The target was a hydrogenase maturation protease from Synergistales, or possibly one domain of it. Its binding site combined helical residues, including P47, E48, E51 and much of the stretch from W96 to A105, with loop residues between I80 and L89.

Target sequence: MKVLVLGYGNPYRGDDGLGPLLAERVAQWLASLGEAAELWVGQQLLPELAEELVNHDVAIFCDASAVPLEDGFLLEELDISSDPEGLTLHSVSPQWLLGLAQSLAGRMPKACLLSVEGESFDFREGLTPRCEERAKAALQRFQIWWKNGNDSAVMI

The starting design was a 67-residue minibinder: DLEDEIEEILHMIETMERLLKKLIKRQKKNGGNKINDDILEPLKKYAEEIIEFYEEAVEEKEEEEEQ

The predicted pose of the binder on its target:
């Protein structure tokens, strides 16, 4: 089973660094289980990542949310989106990217988006203490999701 | 830096060309089935944004040389 973990955001914009950091922690935790995951980190998703997606069985997207989330984080399983704004110079949606993978190769990975609510996006390095707590909770939610339901992406 | 912007634009163009060629190749392989508009419409807008980005970069370069 081939796993891709993708984290995106700007680490110089406070809690926007949640995406890359969370992706690294997800990949590290998967490695502790003997699951070798490929890690991709950048400031924003790119359309060419669809080519990487077609080569994996599972994709885990990690991002900061500028809008409130009920528990400070959200894990959601993704599917293809019919969003006409899914690609701009400054934004690529994971759902559009999955649709591109399907169009390129007739297949896409099983995918989830793990979002953490940011508190501050000011120009500075580092997460707020509250968002460190949210990232811990989000990782624990991902661990449960992985153990309970994500054992055969190839079969789906 | 303007040279860095131009290289970024070139990379976007090369990426778009590669992705479109793959989509066309798959379309031909599937008997000419139409590519989903939900994939094509955002690619069209992205291509337009790349052109605008290039034009802005060229204008900034010309302004710098006049100073």
């Amino acid at each position: 089973m081939k796993v891709l973990v993708l984290g995106y955001g700007n680490p110089y914009r406070g809690d926007d660094g949640l995406g890359p950091l969370l992706a690294e922690r997800v990949a590290q935790w998967l490695a502790s289980l003997g699951e070798a995951a490929e890690l991709w980190v950048g400031q924003q998703l790119l359309p060419e990542l669809a080519e990487e997606l077609v080569n994996h069985d599972v994709a885990i997207f990690c991002d900061a949310s500028a809008v409130p989330l009920e528990d400070g984080f959200l894990l959601e399983e993704l599917d293809i989106s019919s969003d006409p704004e899914g690609l701009t110079l400054h934004s690529v949606s994971p759902q559009w990217l999955l649709g591109l993978a399907q169009s390129l190769a007739g297949r896409m990975p099983k995918a989830c988006l793990l979002s953490v609510e940011g508190e501050s996006f000011d120009f500075r390095e580092g997460l707020t203490p509250r968002c460190e707590e949210r990232a811990k909770a989000a990782l624990q939610r991902f661990q449960i999701w992985w153990k309970n339901g994500n054992d055969s992406a190839v079969m789906i | 830096d303007l040279e860095d912007e131009i290289e970024e634009i070139l990379h976007m163009i090369e990426t778009m060309e590669r992705l479109l060629k793959k989509l066309i190749k798959r379309q031909k392989k599937n008997g000419g089935n139409k590519i989903n508009d939900d994939i094509l419409e955002p690619l069209k807008k992205y291509a337009e944004e790349i052109i605008e980005f290039y034009e802005e970069a060229v204008e900034e370069k010309e302004e710098e040389e006049e100073q």

All structures and binding effects described here were computed, and none was measured in a laboratory. The binder's first helix lay against the target's E48, E51 and L104, and its second against W96 and the loop. Each design was built from the best so far, called the reference, and compared with it.

The first design combined I35L and I50L, both in the second helix, and its predicted affinity rose. I35 had made no lasting contact, whereas L35 rested against the target's I80 and Q102. L50 settled onto the target's L89, which I50 had only grazed. Leucine branches farther from the backbone than isoleucine, which may have improved its reach, though neither substitution could be credited alone. Both were carried forward.

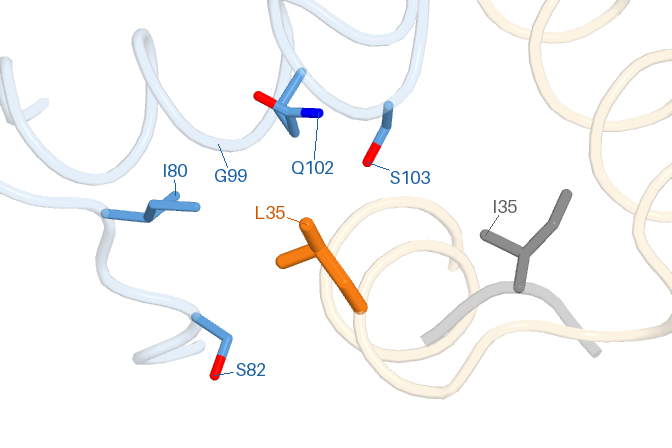
I35L near the target's I80 and Q102, with the old binder overlaid on the new pose and the old side chain gray, the new one orange and target residues blue. Dashes in these pictures mark polar contacts in a single prediction; the description keeps to bonds found in a majority of the models.

K45R, also in the second helix, was predicted to be advantageous. The reference's lysine had no stable partner, but arginine hydrogen-bonded to the backbone of the target's P84 and L87. Its guanidinium group can donate hydrogen bonds in several directions, which probably suited the loop's exposed carbonyls. This design became the reference.

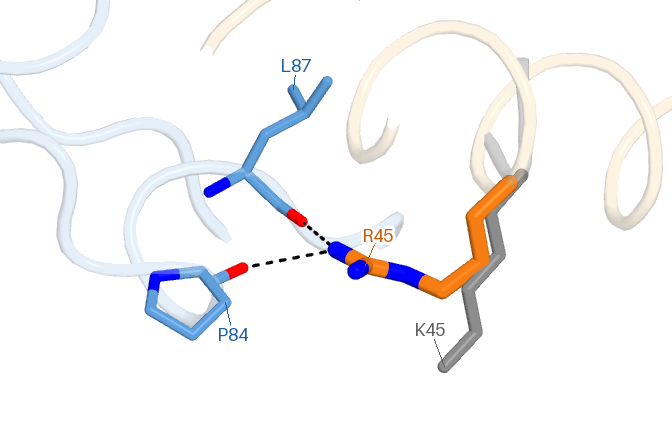
K45R beside the target's P84 and L87.

With K21R and Y46F, the design ranked lower. Binder position 21 stayed clear of the target, and F46, in the second helix, touched the same target residues as the tyrosine: P47, L87, T88 and L89. The contacts did not explain the decline.

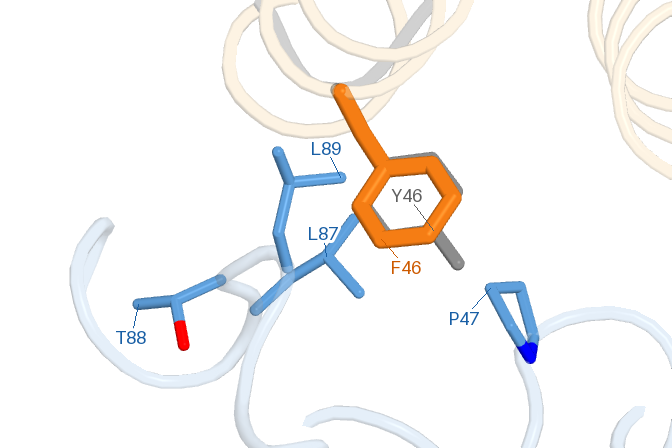
Y46F among the target's P47, L87, T88 and L89.

Pairing R26H in the first helix with D38N in the second gave what was expected to be a weaker binder. Histidine still lay against the target's L104 and A105, but its backbone hydrogen bond went to L104, where arginine's had gone to S103. N38 stayed on the target's S82 and added a backbone hydrogen bond with W96. Both substitutions removed a charge, and either might have been responsible.

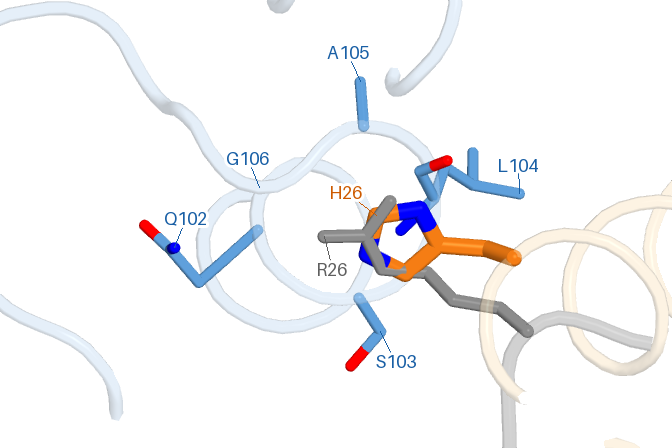
R26H beside the target's S103, L104 and A105.

L23I together with L35I lowered predicted affinity. In the first helix, I23 kept the leucine's contacts with the target's S103 and L104 but missed L100. Returning to I35 gave up the target's I80 and Q102, and the binder's R26 lost its hydrogen bond to S103. Isoleucine seemed to reach less well at both positions.

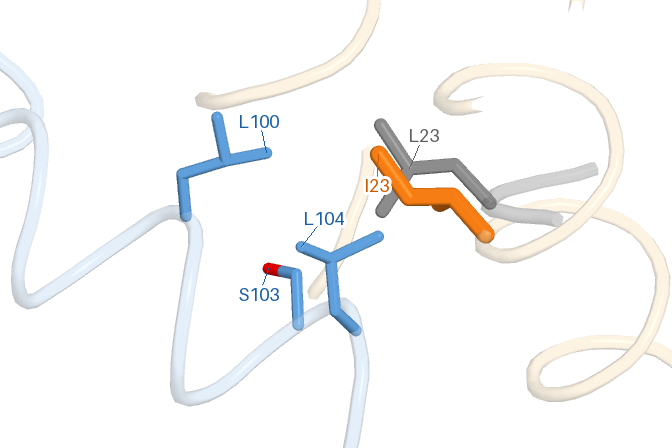
L23I facing the target's L100, S103 and L104.

The combination of L19A and L43M was predicted to be severely damaging. L19, in the first helix, had spanned the target's P47, E48, E51 and L104, while L43, in the second, had leaned on W96. The new design could not be placed reliably on the target, so its contacts were unknown. Removing so central a leucine was a plausible cause, but the methionine may have contributed.

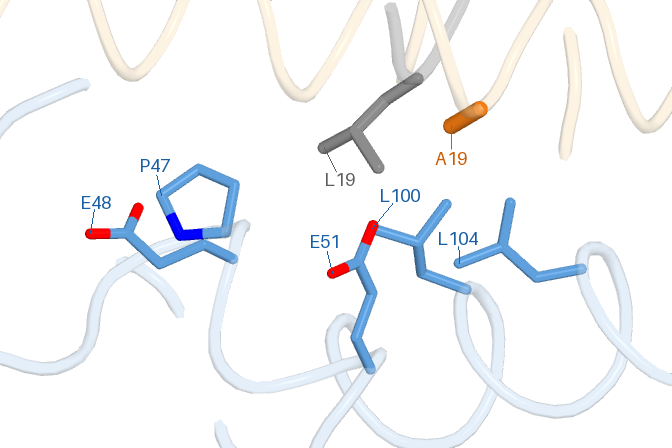
L19A with the target's P47, E48, E51, L100 and L104.

A design carrying E14A and L23A in the first helix ranked lower. Binder position 14 had no regular contact before or after. A23 only brushed the target's L104, whereas leucine had covered L100, S103 and L104, so the likelier cost was lost hydrophobic packing.

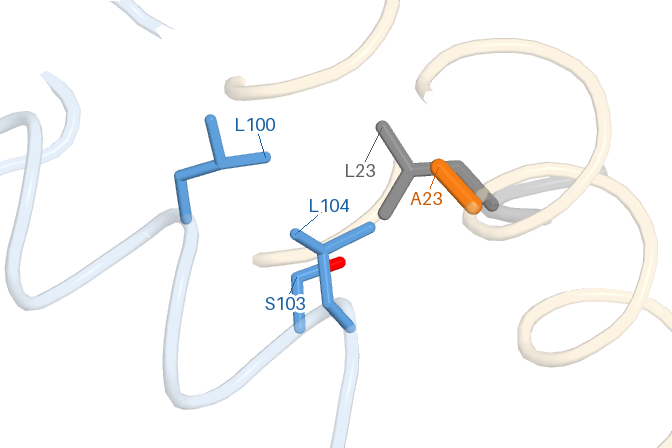
L23A opposite the target's L100, S103 and L104.

When Y46F was made alone, predicted affinity fell. The ring remained on the target's L87, T88 and L89 but left P47, and the binder's F53 came away from L89. Tyrosine's hydroxyl therefore appeared to matter, although it had shown no hydrogen bond. The P47 contact had survived in the earlier F46 design, so its loss was at most a partial explanation.

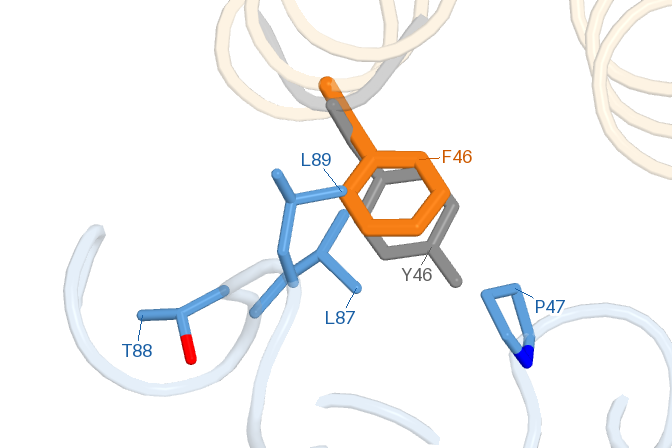
Y46F with the target's P47, L87, T88 and L89.

The double substitution Y46K and L50K was expected to make a far weaker binder. Both lysines touched the target's L89, but K46 lacked tyrosine's contacts with P47, L87 and T88. The binder shifted, gaining contacts early in its first helix while its L23, D38 and I39 lost those with the target's L100, S82 and G99, respectively. Flexible, charged side chains were probably a poor match for this largely nonpolar patch.

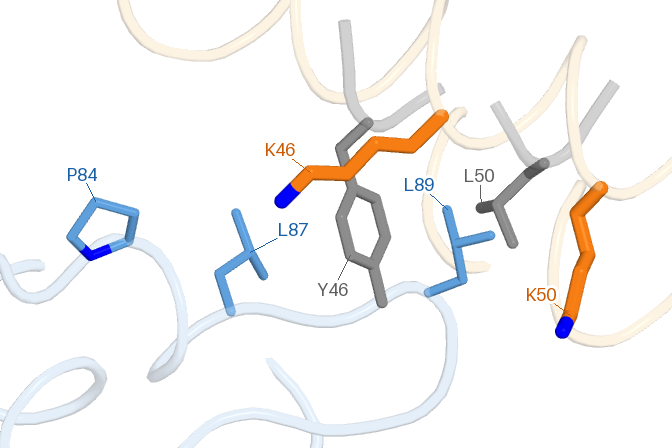
Y46K and L50K near the target's P84, L87 and L89, with the old binder overlaid on the new pose.

Introducing N36Y and P42W into the second helix was predicted to be damaging. Y36 lay against the target's S103 and bonded to its backbone, replacing asparagine's hydrogen bond to that residue. W42 kept proline's contacts with the target's P84, L87 and W96 and added P47 and V92. However, the binder's R45 lost its hydrogen bonds to the loop, and Y46 lost the target's L87. The bulky indole may have crowded out more useful interactions than it supplied.

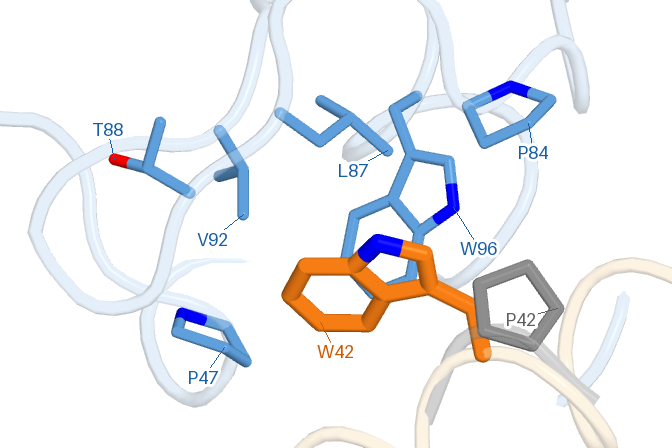
P42W among the target's P47, P84, L87, V92 and W96.

With E41K and Y46H, predicted affinity fell sharply. Binder position 41 had no persistent target contact in either form. H46 touched the target's L87 and L89 and hydrogen-bonded to the backbone of T88, but no longer reached P47, and the binder's E49 left L89. A smaller, more polar ring apparently could not replace tyrosine, though the charge reversal at 41 might also have counted.

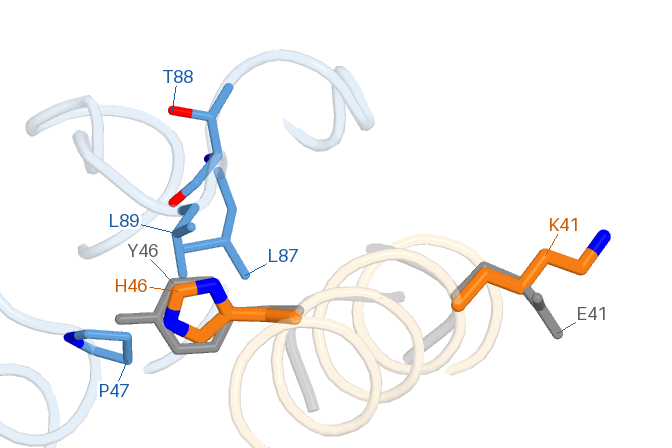
Y46H and E41K, shown with the target's P47, L87, T88 and L89.

The design with E3K and P42G ranked far higher. Binder position 3, early in the first helix, stayed off the target. G42 hardly met the target's L87 and W96, where proline had packed against both and P84. The binder's D38 gained a hydrogen bond to the target's S82, while F53 lost L89. Removing proline may have relieved helical strain or crowding against the loop, but the contacts alone did not account for so large a gain, and E3K may have shared in it. Both substitutions entered the reference.

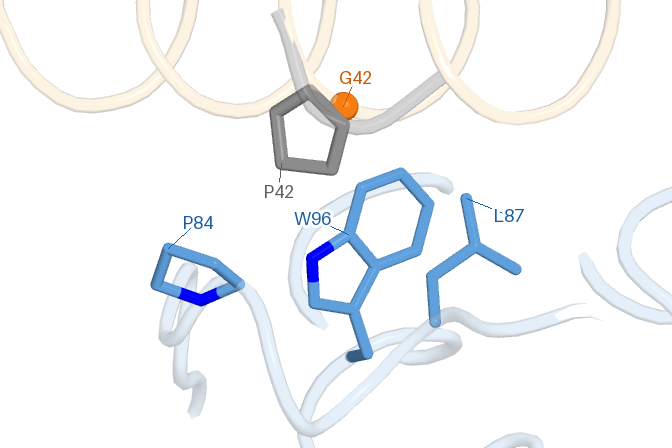
P42G beside the target's P84, L87 and W96.

D38Y caused a steep fall in predicted affinity. Aspartate had both touched and hydrogen-bonded to the target's S82, and tyrosine kept only the touch. The binder's I39 also lost S82 and its L19 lost the target's E48, although L43 gained W96. This edge of the loop seemed to prefer a short, polar carboxylate to a large ring.

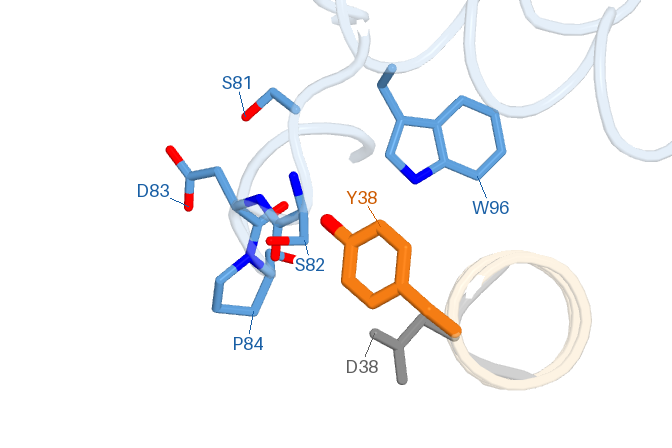
D38Y near the target's S81, S82, D83, P84 and W96.

Together, N36S and Y54H were predicted to be tolerated, ranking about level with the reference, which was retained. The shorter S36 gave up asparagine's hydrogen bond to the target's S103 and scarcely reached it. Binder position 54, farther along the second helix, engaged the target with neither ring.

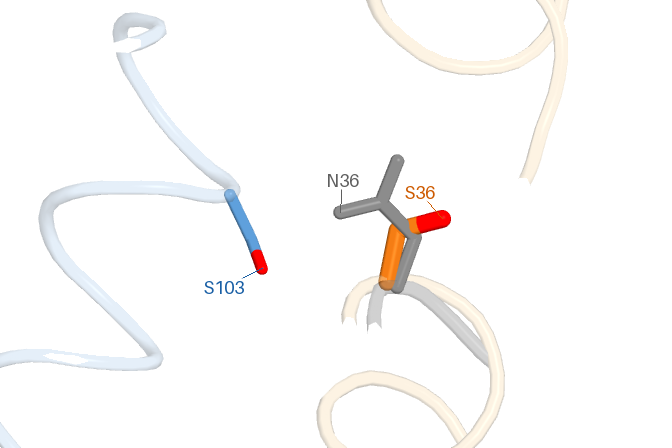
N36S next to the target's S103.

L23K was expected to yield a weaker binder. Lysine hydrogen-bonded to the backbone of the target's S103 and L104, but abandoned leucine's packing on those residues and L100. The first helix's contacts rearranged: M16 moved from the target's P47 to L100 and L104, and R18 lost its salt bridge to the target's E51. As the isoleucine and alanine designs had suggested, this position seemed to need leucine's nonpolar reach.

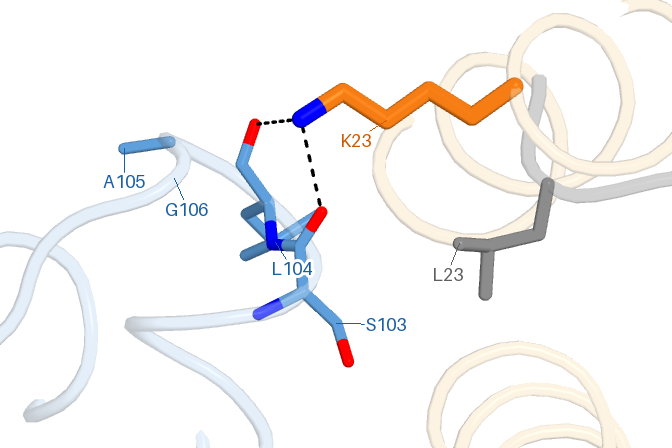
L23K beside the target's S103, L104, A105 and G106, with the old binder overlaid on the new pose.

On its own, N36S left predicted affinity essentially unchanged and was not adopted. The hydrogen bond to the target's S103 again gave way to a glancing contact. That bond evidently added little, perhaps because water could satisfy the same groups.

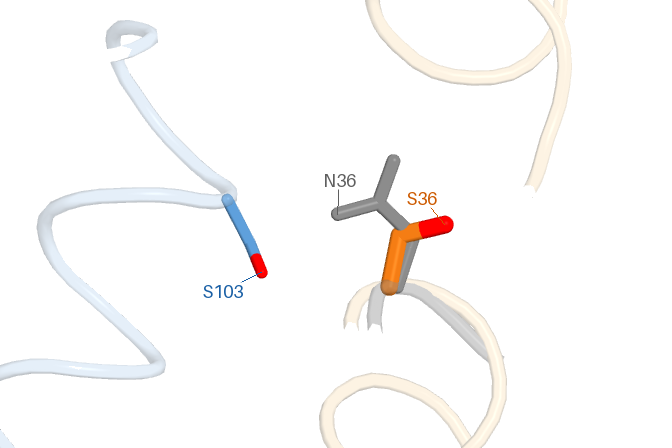
N36S and the target's S103.

The pair I24E and E49Q ranked about the same as the reference and did not replace it. Binder position 24 made no sustained contact either way. Q49 lay on the target's L89 as glutamate had, suggesting that this contact did not require a charge. The binder's L19 lost the target's P47 without an evident net cost.

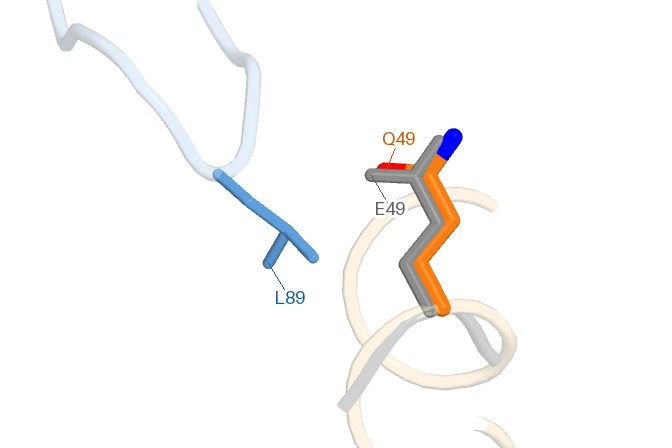
E49Q against the target's L89.

The best design overall carried E3K, I35L, P42G, K45R and I50L. It ranked far higher than the start, and its interface was predicted with confidence.

Final sequence: DLKDEIEEILHMIETMERLLKKLIKRQKKNGGNKLNDDILEGLKRYAEELIEFYEEAVEEKEEEEEQ

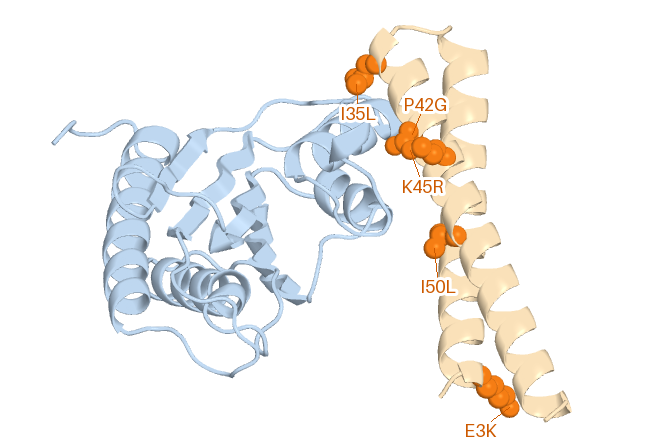
The final complex, with the target pale blue, the binder pale orange and side chains that differ from the start as orange spheres.

For this target, the predictions favored a hydrophobic center with polar contacts around it. On the binder's first helix, that meant leucine at 23 against the target's L100 and L104, and probably at 19 against P47 and L104. Nearby, the binder's R18 and K22 formed salt bridges with the target's E51, though neither was varied, and R26 bonded to the S103 backbone.

On the second helix, the predictions favored tyrosine at 46 between the target's P47 and its loop, arginine at 45 for the loop backbone, and aspartate at 38 for the target's S82. Leucines at 35 and 50 were favored as a pair, as was glycine at 42 together with lysine at 3. The unvaried I39 covered the target's W96 and L100, while binder positions 36 and 49 accepted similar polar residues.

The predictions argued against shortening the central leucines, putting lysine on the nonpolar patches, replacing Y46, or adding a bulky ring at 38 and probably at 42. New hydrogen bonds did not appear to repay the loss of well-fitted packing.